# Shaping a Minibinder Against a HicA Toxin

A proline sits in a loop between two helices of our target, a HicA-family addiction module toxin from an Omnitrophica bacterium. We follow a 94-residue minibinder built around that ring.

Here is the target: MPPRKPPVLSGRALVKALESLGYQQVSQRGSHVKLKRRYHEGEHTLVVPLHKELDKGTLGSIINRLKKYIPEETILEALQRHK

And here is the starting binder: MLSEEGEKVLEKHLKKAFRAFKENPQEYVKLEDDLVSIYYEGFKKGLIKEEDLEDVLELTGKLFEEETGRKAKGWLKVFRSMYRYLYKKAKKEQ

Predicted structure:
């Protein structure tokens, strides 16, 4: 019976994973960190809540946005490395 | 449409980049930089053209699978986007 649970990930772990994918923290407002990365087609901005455990919907939404620029398997590998 | 010379040059550099990525998969940004350099220099040297897109993507995907053991499917749209952007960039700088 294979479990269908996605990785459990803190906001801080997600920030570390994003940094390994070329993102840079540019500001923090309260419990939210803004990150930016320059792509060949422009600049991509993400805001990550620094919750101890990210809501799966929030994590999924961020992954879906990243998939426009980075292969999904690469994203998931980075999340796994930093969880 | 991809010339024999363009194919040989791309194959050499793509194989090197994909072998490096296979050995260090955590270095995604390096792979991205290698691909950008390969395509951009190919355009600048006249080895590849905008109309070679599908031929170049076929070669890139084939070599990616051969050298890394990964399926190219989730990667091809990233490669395509790079190619189109870098064509426009190289054209502007001529």
């Amino acid at each position: 019976m294979p479990p269908r649970k996605p990785p459990v990930l803190s906001g801080r772990a997600l920030v570390k994973a994003l940094e390994s994918l070329g993102y840079q923290q540019v500001s923090q407002r309260g419990s939210h960190v803004k990150l930016k990365r320059r792509y060949h087609e422009g600049e991509h901005t993400l805001v990550v809540p620094l919750h101890k455990e990210l809501d799966k919907g929030t994590l999924g939404s961020i992954i879906n946005r990243l998939k426009k620029y980075i292969p999904e398997e690469t994203i998931l590998e980075a999340l796994q490395r930093h969880k | 449409m991809l010339s024999e010379e363009g194919e040989k040059v791309l194959e050499k550099h793509l194989k090197k980049a994909f072998r490096a990525f296979k050995e260090n998969p955590q270095e995604y940004v390096k792979l991205e930089d290698d691909l950008v350099s390969i395509y951009y220099e190919g355009f600048k040297k006249g080895l590849i053209k905008e109309e070679d897109l599908e031929d170049v993507l076929e070669l890139t995907g084939k070599l990616f699978e051969e050298e890394t053991g990964r399926k190219a499917k989730g990667w091809l749209k990233v490669f395509r986007s790079m190619y189109r952007y870098l064509y426009k960039k190289a054209k502007k700088e001529q």

Every structure and outcome you meet is a computer prediction, with nothing measured at the bench.

At the start, the binder's Tyr28, Trp75 and Val78 surround that proline, the target's Pro71. Binder Glu32 pairs with target Arg37, and binder Arg70 with target Glu73 and Glu77. The binder's fourth helix runs past target His40 and Glu41. Every swap is in the binder, and each trial is compared with the reference, the best design so far.

## The histidine loop and the rim

Trial 1 changes valine 29 to isoleucine, arginine 70 to proline and tyrosine 85 to aspartate. Predicted affinity decreases sharply, and the model cannot place the binder reliably. Val29 normally touches target Leu21. Proline cannot make Arg70's salt bridges, and Asp85 would bring negative charge toward target Glu41, so there are several suspects.

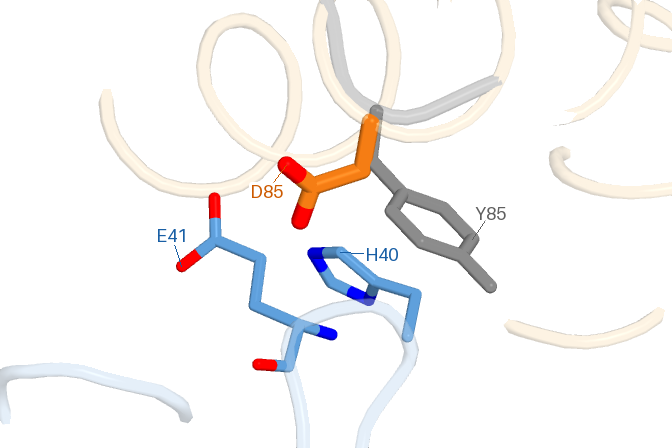
Tyrosine 85 to aspartate, overlaid on the earlier pose by target His40 and Glu41, with the old side chain gray, the new orange and the target blue. The close-ups each come from a single predicted structure, whose polar contacts are dashed; the text counts only contacts that most of the models share.

Trial 2 takes methionine 82 to glutamine and tyrosine 85 to phenylalanine, and ranks lower. Phe85 still leans on target His40, but loses the tyrosine's hydrogen bond to its backbone and the contact with Glu41. Gln82 only grazes the loop. We cannot separate the two effects.

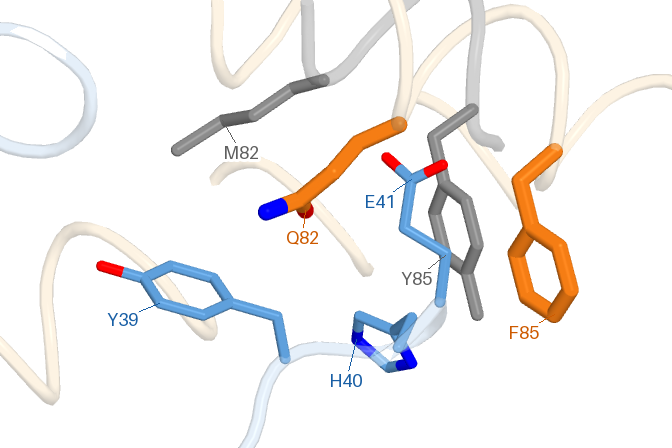
Tyrosine 85 to phenylalanine and methionine 82 to glutamine, by target Tyr39, His40 and Glu41.

Trial 3, proline 25 to asparagine and glutamine 26 to asparagine, is predicted to diminish binding. In this binder loop, Gln26 rests against target Arg81 and Pro25 brushes it. Neither asparagine keeps hold, perhaps through shorter reach or a looser loop, although binder Tyr28 and Val78 gain contacts with target Tyr69.

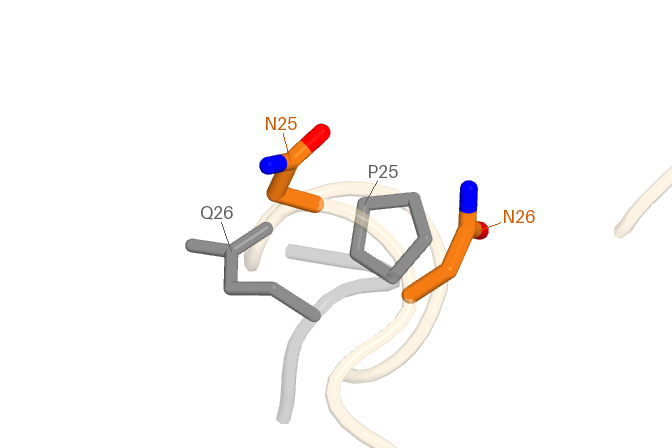
Proline 25 and glutamine 26 to asparagine, with the old binder overlaid on the new pose.

Trial 4 turns glutamate 32 to glutamine and valine 78 to glutamate. The model finds this far less likely to bind and offers no dependable pose. Glutamine lacks the charge that pairs with target Arg37, while Glu78 would put a charge against nonpolar Ile70 and Pro71. Either could be costly.

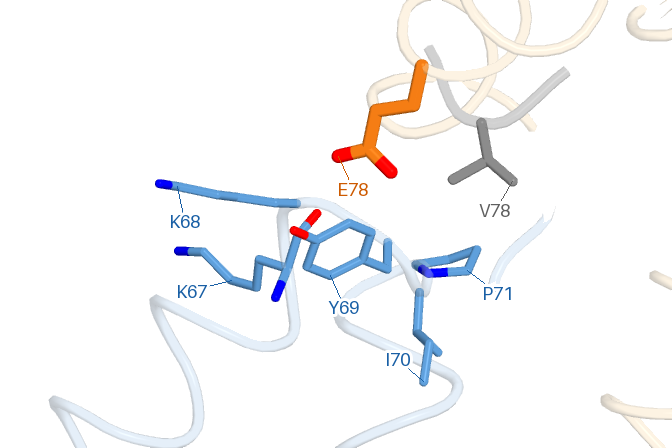
Valine 78 to glutamate, overlaid on the earlier pose by target Ile70 and Pro71.

## Along the second and fourth helices

Trial 5 combines glycine 42 to alanine with tyrosine 85 to phenylalanine, and predicted affinity increases. Both swaps enter the reference. The contacts do not explain it: neither new residue steadily touches the target, and binder Val78 loses target Ile70. Alanine may stabilize the second helix, but no trial tests it alone.

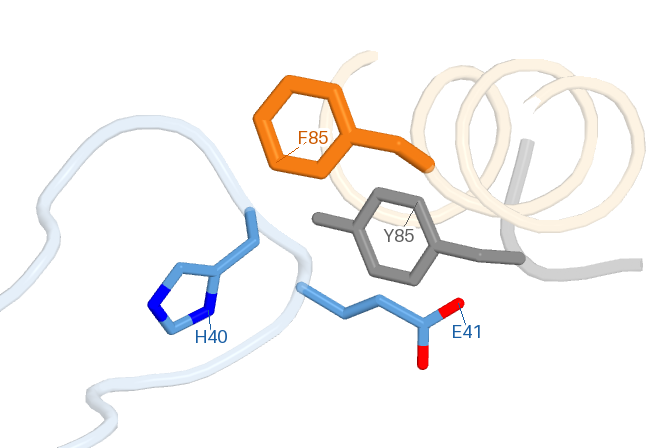
Tyrosine 85 to phenylalanine, by target His40 and Glu41.

Trial 6, tyrosine 87 to methionine, ranks lower. Neither side chain holds the target, so the effect is presumably indirect. The binder's second helix gains contacts with target Arg38 and Tyr39, while its Tyr28 comes away from Ile70 and Pro71, possibly a poor trade.

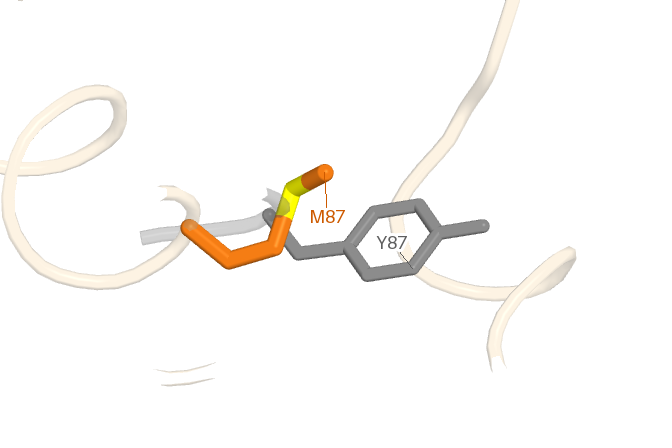
Tyrosine 87 to methionine, with no target residue close enough to draw.

Trial 7 changes lysine 77 to aspartate, valine 78 to serine and serine 81 to lysine. Predicted affinity falls steeply. Asp77 drops the lysine's contact with target Lys68, Ser78 leaves Pro71 for Tyr69 and the Lys68 backbone, and Lys81 meets Glu41. The binder shifts, and its Arg70 and Trp75 lose their bonds to target Glu73, which the new contacts apparently cannot repay.

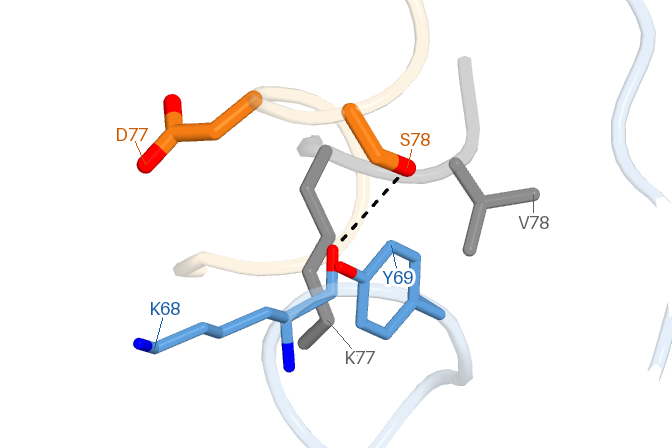
Valine 78 to serine and lysine 77 to aspartate, by target Lys68 and Tyr69, with the old binder overlaid on the new pose.

Trial 8 brings glutamate 32 to valine, glycine 74 to glutamate and lysine 77 to proline, and ranks far lower. The salt bridge to target Arg37 and the contact with Lys68 both vanish. Glu74 gains backbone hydrogen bonds but sits near the like charges of target Glu72 and Glu73. Proline may also distort the fourth helix.

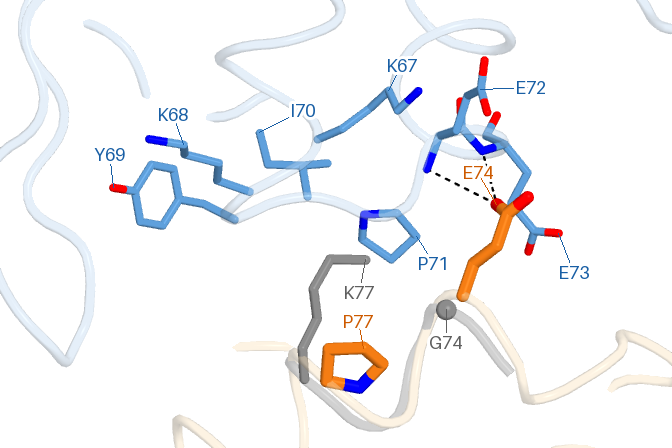
Glycine 74 to glutamate and lysine 77 to proline, by the target stretch from Lys67 to Glu73.

Trial 9 takes aspartate 33 to asparagine, methionine 82 to glutamine and leucine 86 to valine. It is predicted to boost binding, and all three carry forward. Asn33 and Val86 make no lasting target contact, but Gln82 now hydrogen bonds to target His40, which methionine did not steadily touch. That bond plausibly helps, though the same swap makes none in trial 2.

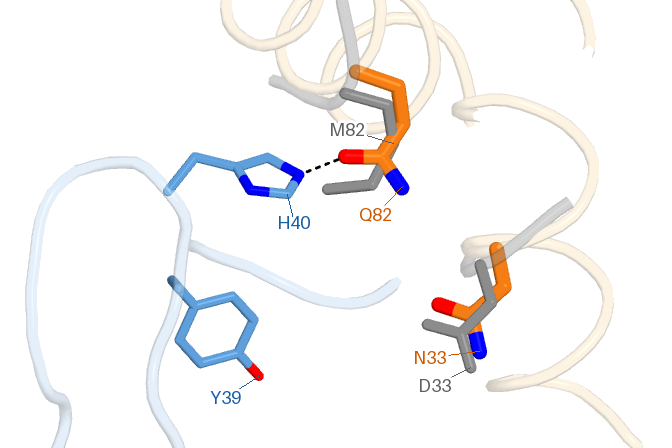
Methionine 82 to glutamine and aspartate 33 to asparagine, by target Tyr39 and His40.

Trial 10 changes glutamine 26 to leucine, glutamine 82 to phenylalanine and phenylalanine 85 to arginine. By the model, it is much less likely to bind. Leu26 keeps target Arg81, but Phe82 cannot make the hydrogen bond to His40, and Arg85 leaves His40 for Glu41. Binder Lys77 also releases target Lys67 and Lys68.

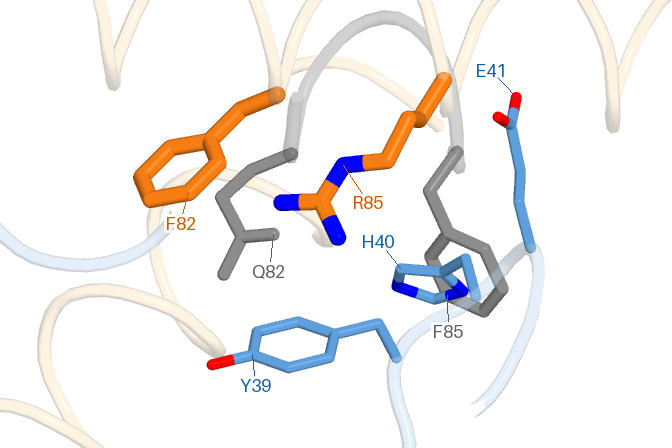
Phenylalanine 85 to arginine and glutamine 82 to phenylalanine, by target His40 and Glu41.

Trial 11, valine 36 to serine, serine 81 to glycine and phenylalanine 85 to alanine, ranks about level, and the reference stays. Only glancing contacts disappear at 36 and 81, and Ala85 still touches target His40. A large ring at 85 seems dispensable here.

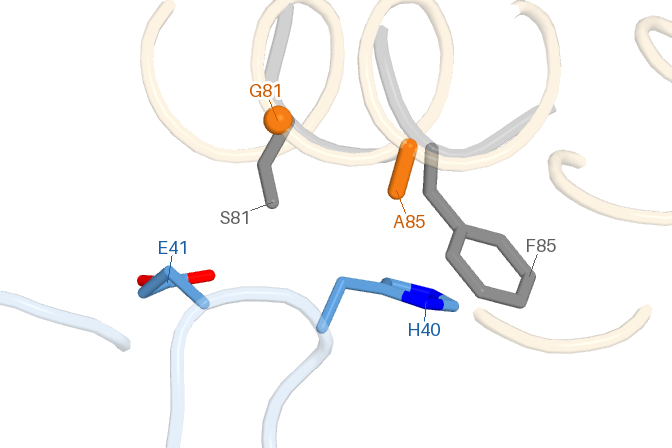
Phenylalanine 85 to alanine and serine 81 to glycine, by target His40 and Glu41.

## The proline patch and its neighbors

Trial 12 turns tyrosine 28 to lysine, valine 29 to isoleucine and arginine 70 to aspartate. Predicted affinity decreases greatly, with no trustworthy pose. Lysine replaces a ring spanning target Leu21, Ile70, Pro71 and Thr74, and Asp70 would face two target glutamates. Both look unfavorable, and Ile29 again cannot be judged alone.

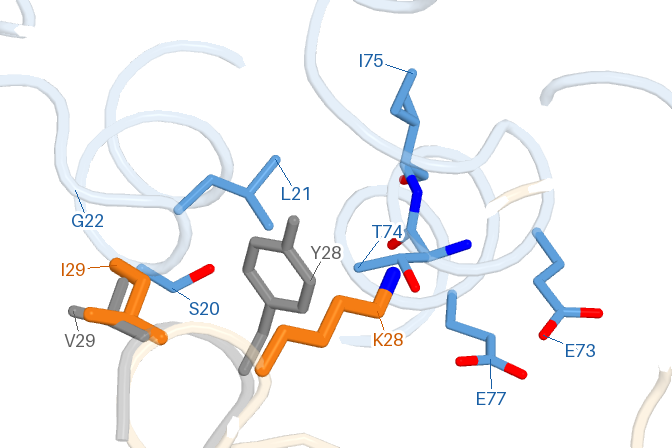
Valine 29 to isoleucine and tyrosine 28 to lysine, overlaid on the earlier pose by target Leu21 and Thr74.

Trial 13 tries tyrosine 87 to methionine on the current reference. It ranks higher and is kept. Met87 still makes no steady contact, but binder Lys77 gains target Tyr69, and binder Ser81 hydrogen bonds to Glu41. The contrast with trial 6 suggests dependence on the intervening swaps, one of them next door at 86.

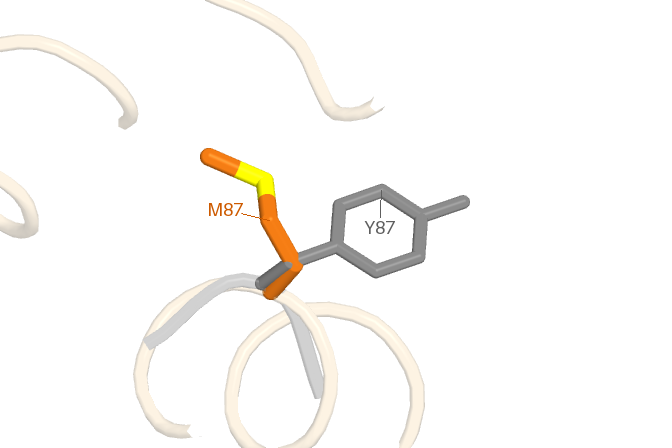
Tyrosine 87 to methionine, with no target residue near enough to show.

Trial 14, glutamine 26 to isoleucine, valine 78 to alanine and phenylalanine 85 to isoleucine, is predicted to diminish binding greatly. Each position keeps its target partner, yet binder Lys77 loses Tyr69 and Ile70, and Ser81 its bond to Glu41. Perhaps the smaller Ala78 seats the fourth helix less well, though it is not isolated.

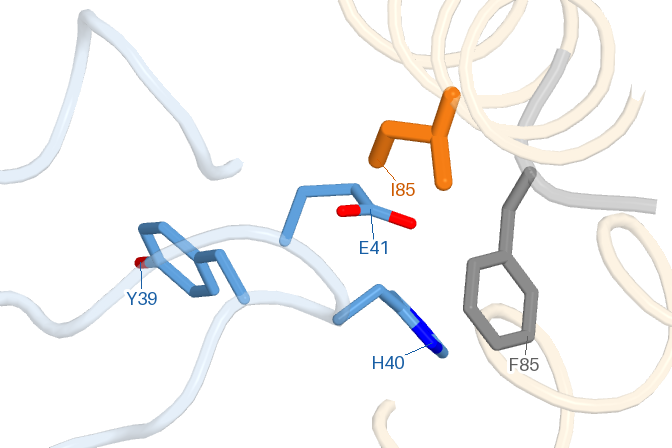
Phenylalanine 85 to isoleucine, by target Tyr39, His40 and Glu41.

Trial 15 is one swap, glutamate 32 to lysine, and predicted affinity decreases. The salt bridge to target Arg37 gives way to one with Glu41. The binder moves, pulling its Gln26 off Arg81 and its Val29 off Leu21. The original charge pair seems to help set the pose.

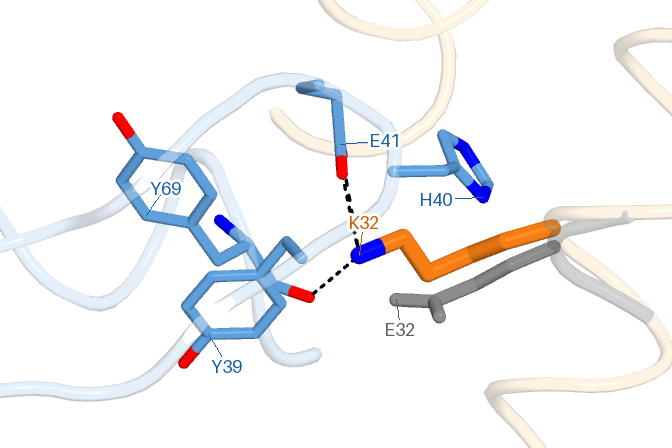
Glutamate 32 to lysine, by target His40, Glu41 and Tyr69, with the old binder overlaid on the new pose.

Trial 16 changes tyrosine 28 to glutamine, tryptophan 75 to isoleucine and serine 81 to leucine. It ranks far lower, and its placement is uncertain. Both aromatic rings around target Pro71 are gone, along with the groups that hydrogen bond to Glu73 and Glu41. Rings stack well on proline, so their loss is a likely contributor.

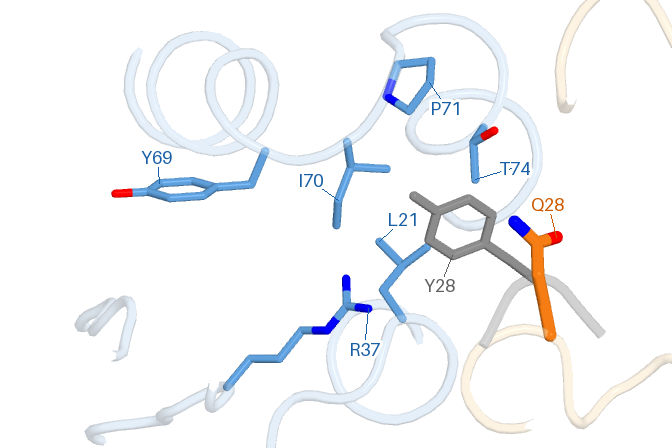
Tyrosine 28 to glutamine, by target Ile70, Pro71 and Thr74.

Trial 17 pairs alanine 20 to glutamate with valine 29 to glutamine, and predicted affinity drops a long way. Gln29 still touches target Leu21, adding Gly22 and a hydrogen bond to the Ser20 backbone. A polar group may suit this greasy spot poorly, or Glu20, without target contact in the first helix, may disturb the fold.

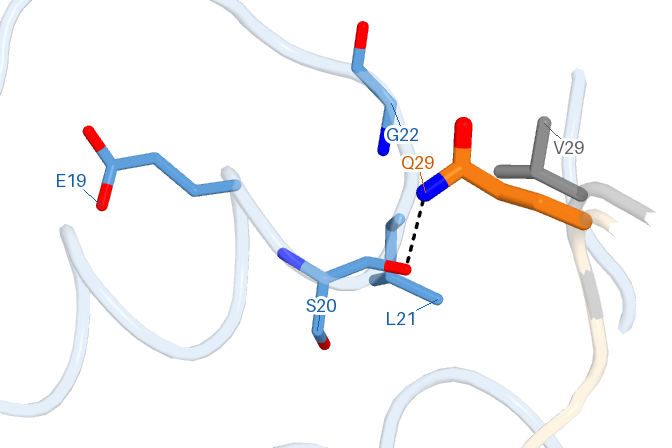
Valine 29 to glutamine, by target Ser20, Leu21 and Gly22.

## The whole interface

The best design comes from trial 13, ranking far above the start with a confidently predicted interface. It carries Asn33, Ala42, Gln82, Phe85, Val86 and Met87.

Its sequence is: MLSEEGEKVLEKHLKKAFRAFKENPQEYVKLENDLVSIYYEAFKKGLIKEEDLEDVLELTGKLFEEETGRKAKGWLKVFRSQYRFVMKKAKKEQ

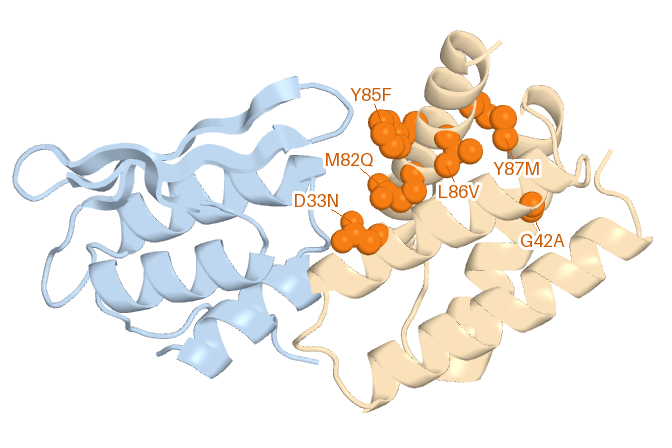
The final complex, target pale blue and binder pale orange, with side chains that differ from the start as orange spheres.

So what does this target want? The predictions favor aromatic rings at binder positions 28 and 75 around target Pro71, with valines at 78 and 29 against Pro71 and Leu21. They favor complementary charges on either side: binder Glu32 for Arg37, and binder Arg70 for Glu73 and Glu77. At the edges, they favor binder Gln26 against Arg81, Lys77 along Lys67 to Ile70, and polar Ser81 and Gln82 toward Glu41 and His40. Position 85 accepts phenylalanine or, in one combination, alanine.

The predictions disfavor reversing those charges, putting polar groups on the nonpolar patch, crowding the target's glutamates with another acid, and placing proline in the fourth helix. Most of this is inferred from grouped swaps, and even a residue outside the interface, like 87, can help or hurt depending on the rest of the binder.